# Mutating a nanobody against a Cotesia lipocalin-family protein

The site on this target, a lipocalin/cytosolic fatty-acid binding domain-containing protein from Cotesia, posed a problem of mixed chemistry. Its strands and loops placed valine, leucine and isoleucine beside hydroxyl-bearing and charged residues, so a binder had to cover nonpolar surface without leaving buried polar groups unpaired. All structures were predicted, and every effect on binding was a computational judgment of the modelled interface, not a measurement.

Target sequence: MAEAVDCQKPQVELLDLDRYAGTWYTYERSCSDCMNLTKCSRASWSKPDQNGNSTVIISEFSEISFSLSEVTSKAYIEDNKIINKIYVPAVGTVQLEFWILATDYDTYSIVYSCKVDRDKPVIEGVIYTRTRQIDLNMTAIAQNVYNFQKIEMPAMIKVEQENCF

Starting nanobody (121 residues): QVQLVETGGGSVQAGDSLTLSCAASERIFSSYDMGWYRQVPGKEREPVAALRWDDGKTNYADSVEGRFTISRDNAKNTMYLRMSSLKPEDTAVYYCAAFVIYGDFVRFNYWGQGTQVTVSS

Predicted starting complex, target first:
């Protein structure tokens, strides 16, 4: 897209947070400038409460600190988009906004986020799976999902899911 | 919004010692993992030393273990890399870094601008 364009809003169905609940493991994530400094990433979603809020516990092993890190956050849906709020020391509360481009609830979830930074859209993506090991080409599946939305899939890195806690 | 500034680089002879400093614009060293990285032109940035935020446990690349020491002074909001027994192979641009990583989307990686270390034979 040309300079100073807005992020593309995907056409997605409303996510069923009751069915989305449970554990999602990170298969791949976008990260063009980041180092691969963590492994065994996962997110555990509670069922939504009466106000539609889910608690999301994010866990991973840091190869910087050689320890498990775990953070608790809140997520809800607004305008077919997930809003996830996380407190970060020295930064404050960070609000993440992302869409689930596709999920079958039982196997995978293809996630898209986009925001404008310095007049350019910055696309981020994550591929989640219900199991740490999966005998499917999730990269190819995600590529087809992105292609259907006419969104360029960002470069992805594989997340290590062997020998995890 | 967090800024890191390295100082202390320079040219030295093999066998010399040099101490690099990294000052942060925010008081983050008790909350963020810290590290030193280095880069030789044409090669990828490589880790040198790391320091865990909570208990200060350290980790070193094999090539520098026993010669380099990472430390911090939380009151001064400063991290250090003391380099001794320097070798020509240690010649590189040295970067300090601070990390907070919460899952796949909350990844704050702050890097300094780098400081040159040159070790002559």
């Amino acid at each position: 897209m040309a300079e100073a364009v807005d992020c593309q809003k995907p056409q997605v169905e409303l996510l069923d947070l009751d069915r989305y609940a449970g554990t999602w493991y990170t298969y791949e994530r976008s990260c063009s400038d980041c180092m691969n400094l963590t492994k065994c990433s996962r997110a555990s979603w509670s069922k939504p409460d009466q106000n539609g809020n889910s608690t999301v516990i994010i866990s991973e092993f840091s190869e910087i600190s050689f320890s498990l890190s775990e953070v608790t956050s809140k997520a809800y849906i607004e305008d077919n988009k997930i809003i996830n709020k996380i407190y970060v020391p020295a930064v404050g509360t960070v609000q993440l906004e992302f869409w689930i481009l596709a999920t079958d609830y039982d196997t995978y979830s293809i996630v898209y986020s986009c925001k404008v930074d310095r007049d350019k859209p910055v696309i981020e993506g994550v591929i989640y799976t219900r199991t740490r090991q999966i005998d499917l080409n999730m990269t190819a599946i995600a590529q087809n999902v992105y292609n259907f939305q006419k969104i360029e899939m960002p470069a992805m890195i594989k997340v290590e899911q062997e020998n995890c806690f | 919004q967090v800024q890191l500034v390295e100082t202390g680089g320079g040219s030295v002879q093999a066998g010399d010692s040099l101490t690099l400093s990294c000052a942060a614009s925010e008081r983050i060293f008790s909350s963020y993992d810290m590290g030193w990285y280095r880069q030789v032109p044409g090669k990828e940035r490589e880790p040198v030393a790391a320091l865990r935020w909570d208990d200060g446990k350290t980790n070193y690349a094999d090539s520098v273990e026993g010669r380099f020491t990472i430390s911090r002074d939380n009151a001064k909001n400063t991290m250090y890399l003391r380099m001794s027994s320097l070798k020509p192979e240690d010649t590189a641009v040295y970067y300090c870094a601070a990390f907070v990583i919460y899952g796949d989307f909350v990844r704050f990686n702050y890097w300094g601008q780098g400081t040159q270390v040159t070790v002559s034979s």

Numbering ran sequentially along each chain, without an antibody scheme, and residues are the binder's unless assigned to the target. Each variant was made from and compared with the reference, the best design at that point.

1. The predicted outcome of N109P and Y110G, both in CDR3, was a loss of target engagement. N109 had only grazed target C34 and Y110 had no stable partner, yet the variant could not be placed reliably. The contacts did not explain this, although rigid proline beside flexible glycine may have altered the loop's shape.

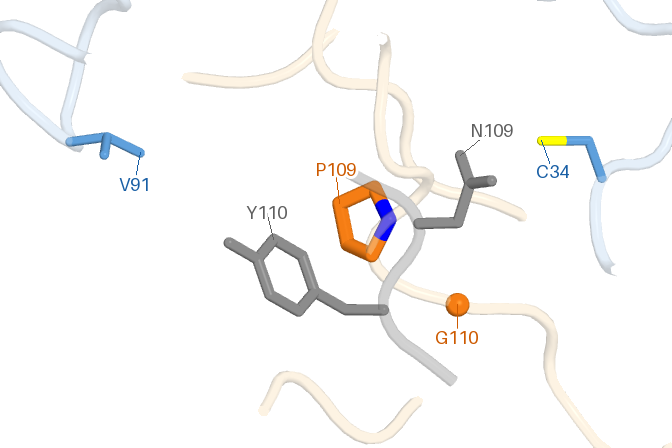
N109P and Y110G with target C34 and V91, showing old side chains in gray, new ones in orange and target residues in blue. In every panel, a dashed line is a polar contact in that particular model; the text goes by what most predictions agree on, which may be fewer bonds.

2. When Y102V was introduced into CDR3, the modelled complex was weaker. The tyrosine had rested against target V71, V88 and P89, whereas the variant's binding mode was uncertain. Valine was probably too short to cover the same nonpolar patch.

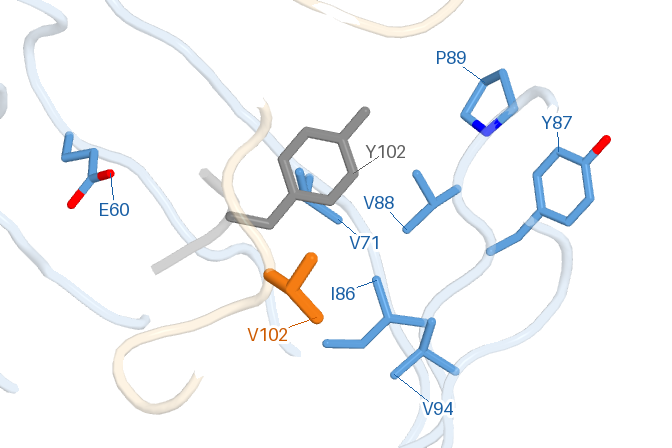
Y102V with surrounding target residues, including V71, V88 and P89.

3. With D104P and N109I applied to CDR3, contact with the target was expected to strengthen greatly. D104 had formed hydrogen bonds to target T26 and Y128 and a salt bridge with target R29; proline gave these up but stayed against target R29 and V126. I109 reached target D33 and L37, where asparagine had only skimmed target C34. Avoiding a buried charge, stiffening the loop and covering nonpolar surface could all have helped, but neither mutation was tested alone. This variant became the reference.

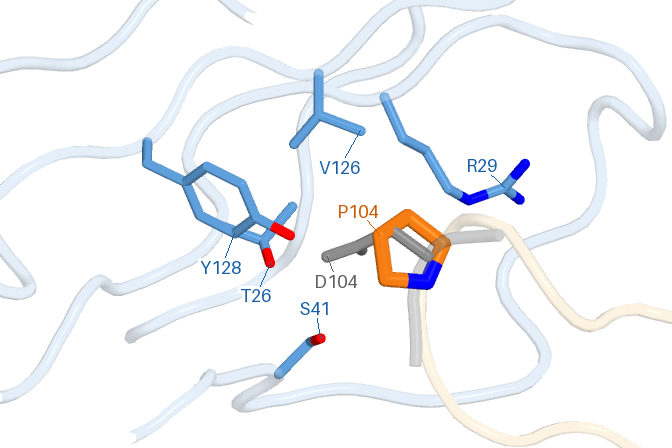
D104P with target T26, R29, S41, V126 and Y128.

4. For R52N in CDR2 with V106W and I109F in CDR3, the computed outcome was a large loss of engagement. R52 had touched target S65 and hydrogen-bonded to target S67, V106 had met target L96, and I109 had met target D33 and L37. No dependable arrangement emerged for the variant. The larger rings may have crowded the site, but their effects could not be separated from that of removing arginine.

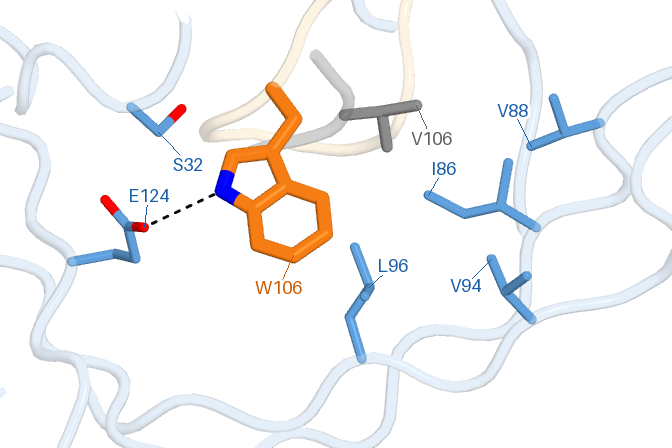
V106W among target residues including I86, V88, V94 and L96.

5. When Y32R in CDR1 was introduced with F99M and Y102E in CDR3, the predicted complex was much weaker. Y32 had lain against target A90, F99 against target L37 and I64, and Y102 against target V71, V88 and P89. The new contacts could not be assigned with confidence. Removing aromatic rings while bringing charges to nonpolar patches was a plausible combined cause.

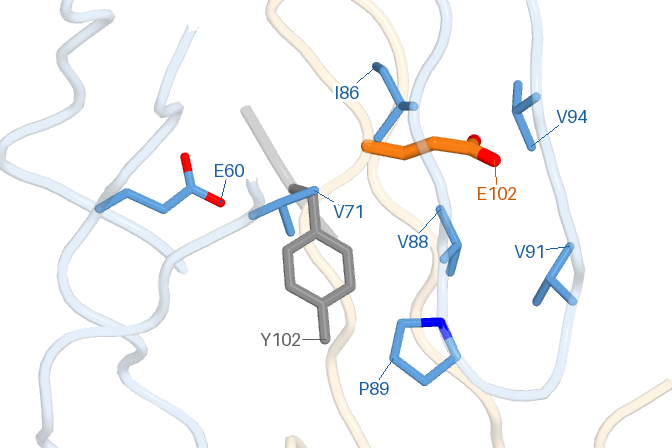
Y102E with target residues including E60, V71, V88 and P89.

6. With V100Y applied to CDR3, contact with the target was expected to strengthen. Valine had scarcely reached target V88 and V91, while tyrosine settled against target V88 and P89, apparently spanning a gap with its ring. Y32 also regained a hydrogen bond to the backbone of target P89, although Y102 left target V88. Y100 was carried into the new reference.

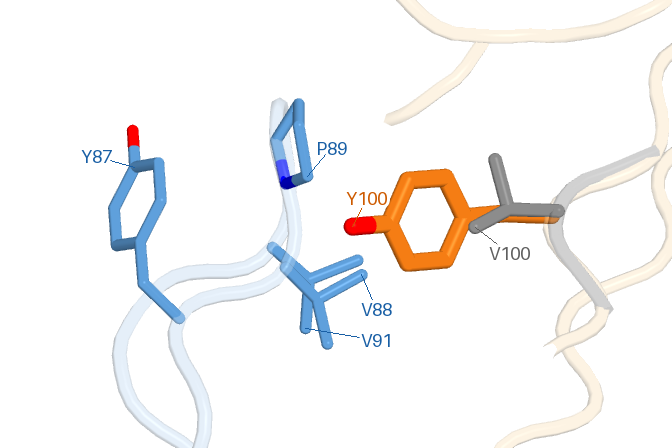
V100Y with target Y87, V88, P89 and V91.

7. The predicted result of D33L in CDR1 and A50M in CDR2 was a large loss of engagement. Binder D33 had lightly touched target S62, I64 and S65, and leucine pressed more closely on the latter two. Methionine met target I64 as alanine had, but F99 lost its contact there. The added bulk may therefore have displaced a more useful interaction.

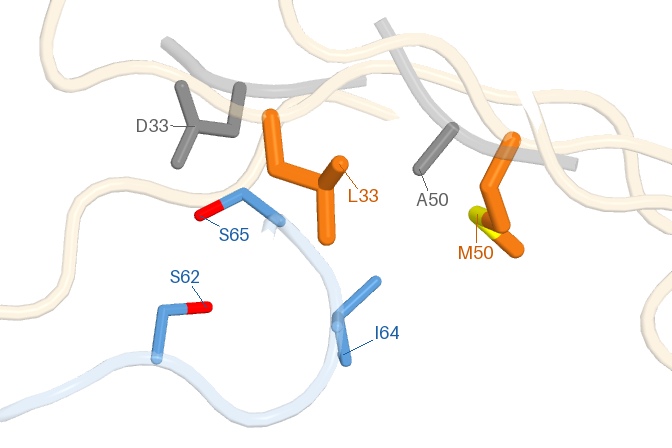
D33L and A50M with target S62, I64 and S65.

8. When F99V, Y100V and V106A were introduced into CDR3, the modelled complex was far weaker. Position 99 lost its hold on target L37 and I64, and position 100 withdrew from target V88 and P89 to a glancing contact with the former. Position 106 remained marginal near target I86 and L96. Together, the shorter side chains probably left nonpolar surface uncovered.

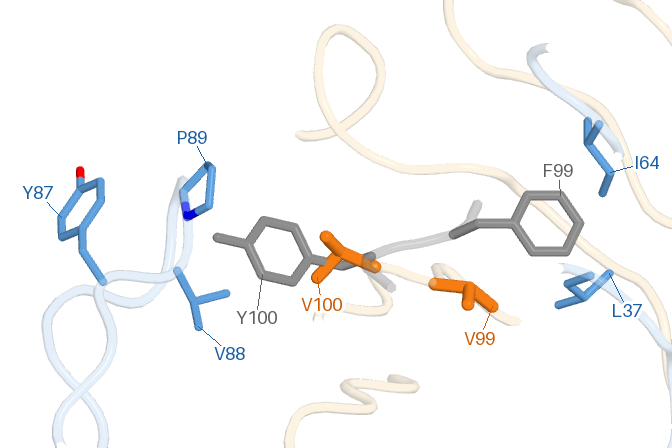
F99V and Y100V with target L37, I64, Y87, V88 and P89.

9. With F99L applied alone, contact with the target was expected to weaken sharply. Leucine retained target I64 but lost target L37, and new contacts from binder D33 to target S65 and I101 to target T38 did not compensate. Hydrophobicity alone thus seemed insufficient: the phenyl ring bridged both residues, which neither leucine nor valine did.

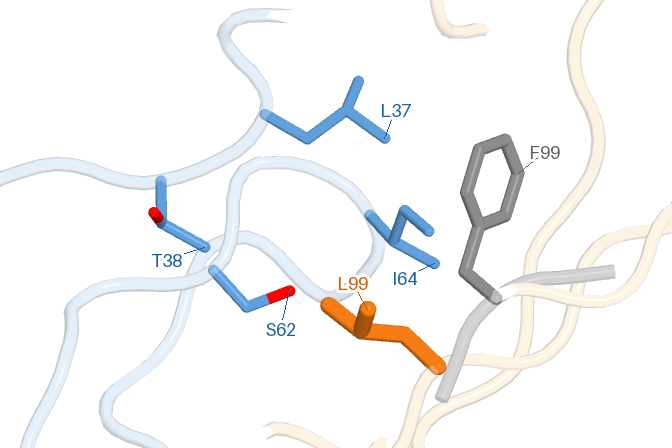
F99L with target L37, T38, S62 and I64.

10. For R27N in CDR1 with R52S and N59L in CDR2, the computed outcome was improved engagement. Position 27 released target A90, which E26 picked up, and S52 only brushed target S65 and S67, without arginine's hydrogen bond. L59 exchanged a hydrogen bond to the backbone of target S65 for packing against that residue and kept target F66, a suitably nonpolar neighbour. Binder D33 also gained a hydrogen bond to target S62. All three mutations entered the reference, their individual shares unresolved.

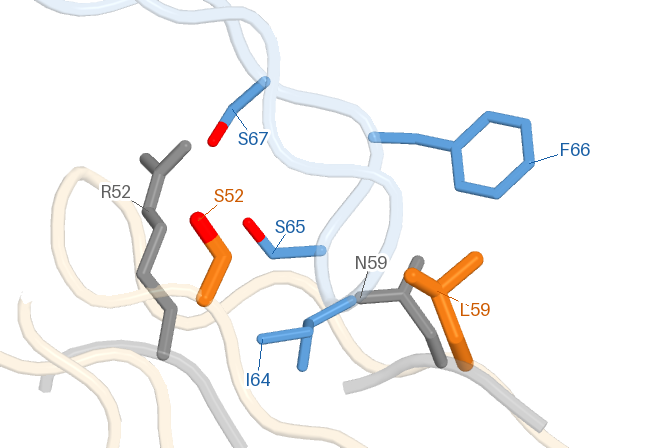
N59L and R52S with target I64, S65, F66 and S67.

11. When Y32K and D33Y in CDR1 were introduced with F105V in CDR3, the predicted complex was much weaker. Y32 had hydrogen-bonded to the backbone of target P89, and binder D33 to target S62 and S65. F105 had nestled among target L96, F98, V111, S113, E124 and V126. The variant had no trustworthy placement, perhaps because polar pairing and aromatic packing were disturbed together.

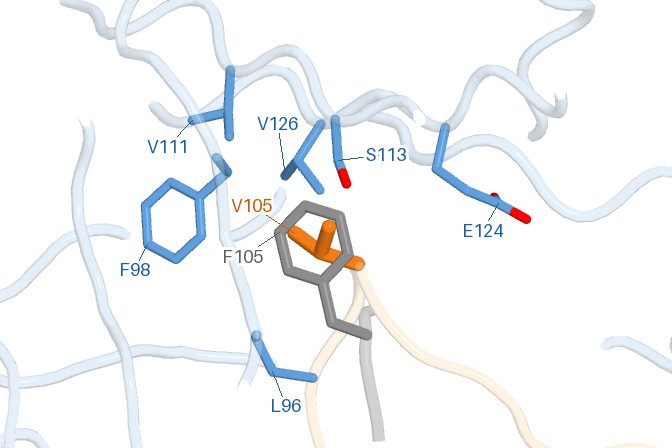
F105V with target L96, F98, V111, S113, E124 and V126.

12. With I28D in CDR1 and I101V in CDR3, contact with the target was expected to weaken greatly. I28 had only approached target A90, while I101 had sat against target L37 and T38; the variant's geometry was unresolved. Valine may have loosened that fit, or aspartate may have unsettled CDR1, but the contacts hardly explained so large an effect.

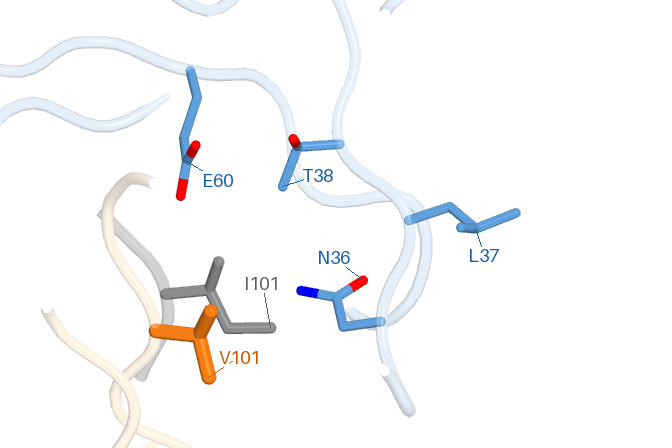
I101V with target N36, L37, T38 and E60.

13. The predicted outcome of S52E in CDR2 was a large loss of engagement. Glutamate met target S65 more fully than serine had, but Y102 lost its packing with target I58 and E60 and its hydrogen bond to target S69, gaining a backbone hydrogen bond to target E60. Because earlier references had accommodated a long arginine here, negative charge seemed a likelier cause than length.

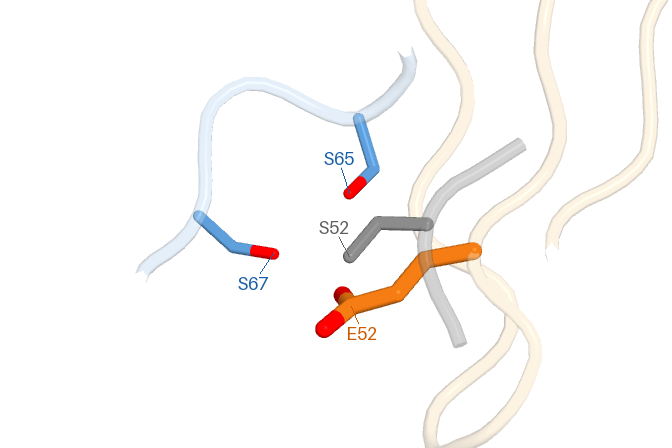
S52E with target S65 and S67.

14. When P104L, F105L and Y110A were introduced into CDR3, the modelled complex was far weaker. P104 had contacted target R29 and V126, F105 had covered the strand surface around target L96 and V111, and Y110 had skirted target V91. The variant could not be positioned reliably. Losing proline's constraint and phenylalanine's breadth may have spoiled the loop's fit, though no mutation was isolated.

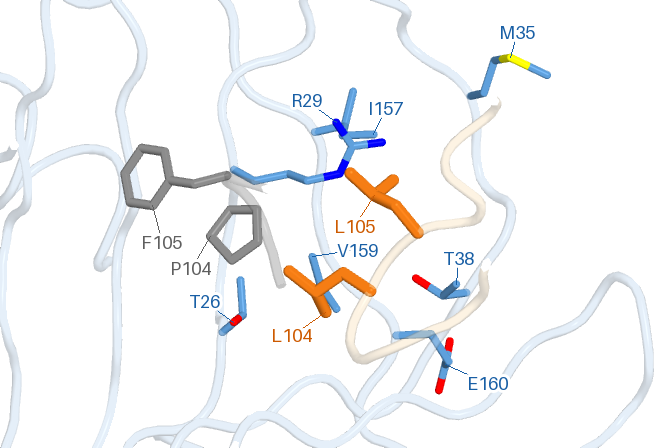
F105L and P104L, with the variant laid onto the earlier design's pose and target residues including T26, R29, M35 and T38.

15. With the reversions L59N in CDR2 and Y100V in CDR3, contact with the target was expected to weaken. N59 kept target F66 but lost target S65, and V100 kept target V88 but lost target P89. Y102 shifted from target I58, E60 and S69 toward target V88 and P89. This agreed with variant 6 but did not establish a separate contribution from L59.

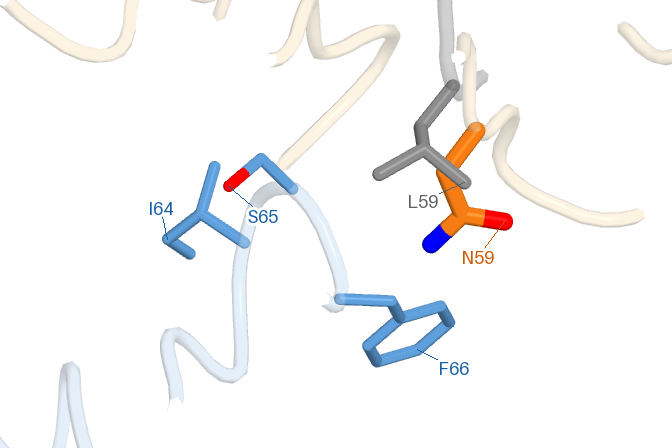
L59N with target I64, S65 and F66.

The best design was variant 10, which carried R27N, R52S, N59L, V100Y, D104P and N109I. It was predicted to engage the target far better than the starting nanobody, through a confidently modelled interface.

Final sequence: QVQLVETGGGSVQAGDSLTLSCAASENIFSSYDMGWYRQVPGKEREPVAALSWDDGKTLYADSVEGRFTISRDNAKNTMYLRMSSLKPEDTAVYYCAAFYIYGPFVRFIYWGQGTQVTVSS

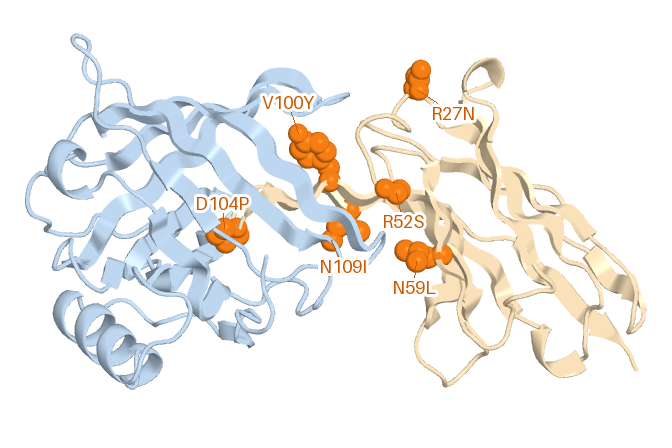
The final complex, with the target in pale blue, the binder in pale orange and side chains that differ from the start as orange spheres.

Overall, the predictions favored a largely nonpolar, aromatic CDR3. Single mutations gave the clearest support to phenylalanine at 99, bridging target L37 and I64, tyrosine at 100 against target V88 and P89, and tyrosine at 102, which finished along target I58, E60 and S69 to V71. Combined mutations suggested isoleucines at 101 and 109 beside target L37, proline at 104, phenylalanine at 105 on the target's strands, and serine at 52 with leucine at 59. In the final model, polar pairing came from Y32 with the backbone of target P89, binder D33 with target S62 and S65, the G103 backbone with target E60, and R107 with target D33. The predictions disfavored aliphatic replacements for the rings at 99, 100 and 102, and glutamate at 52. Less conclusively, they also argued against shrinking 101 or 105, adding bulk at 33, 50, 106 or 109, placing charges at 28, 32 or 102, and pairing proline at 109 with glycine at 110.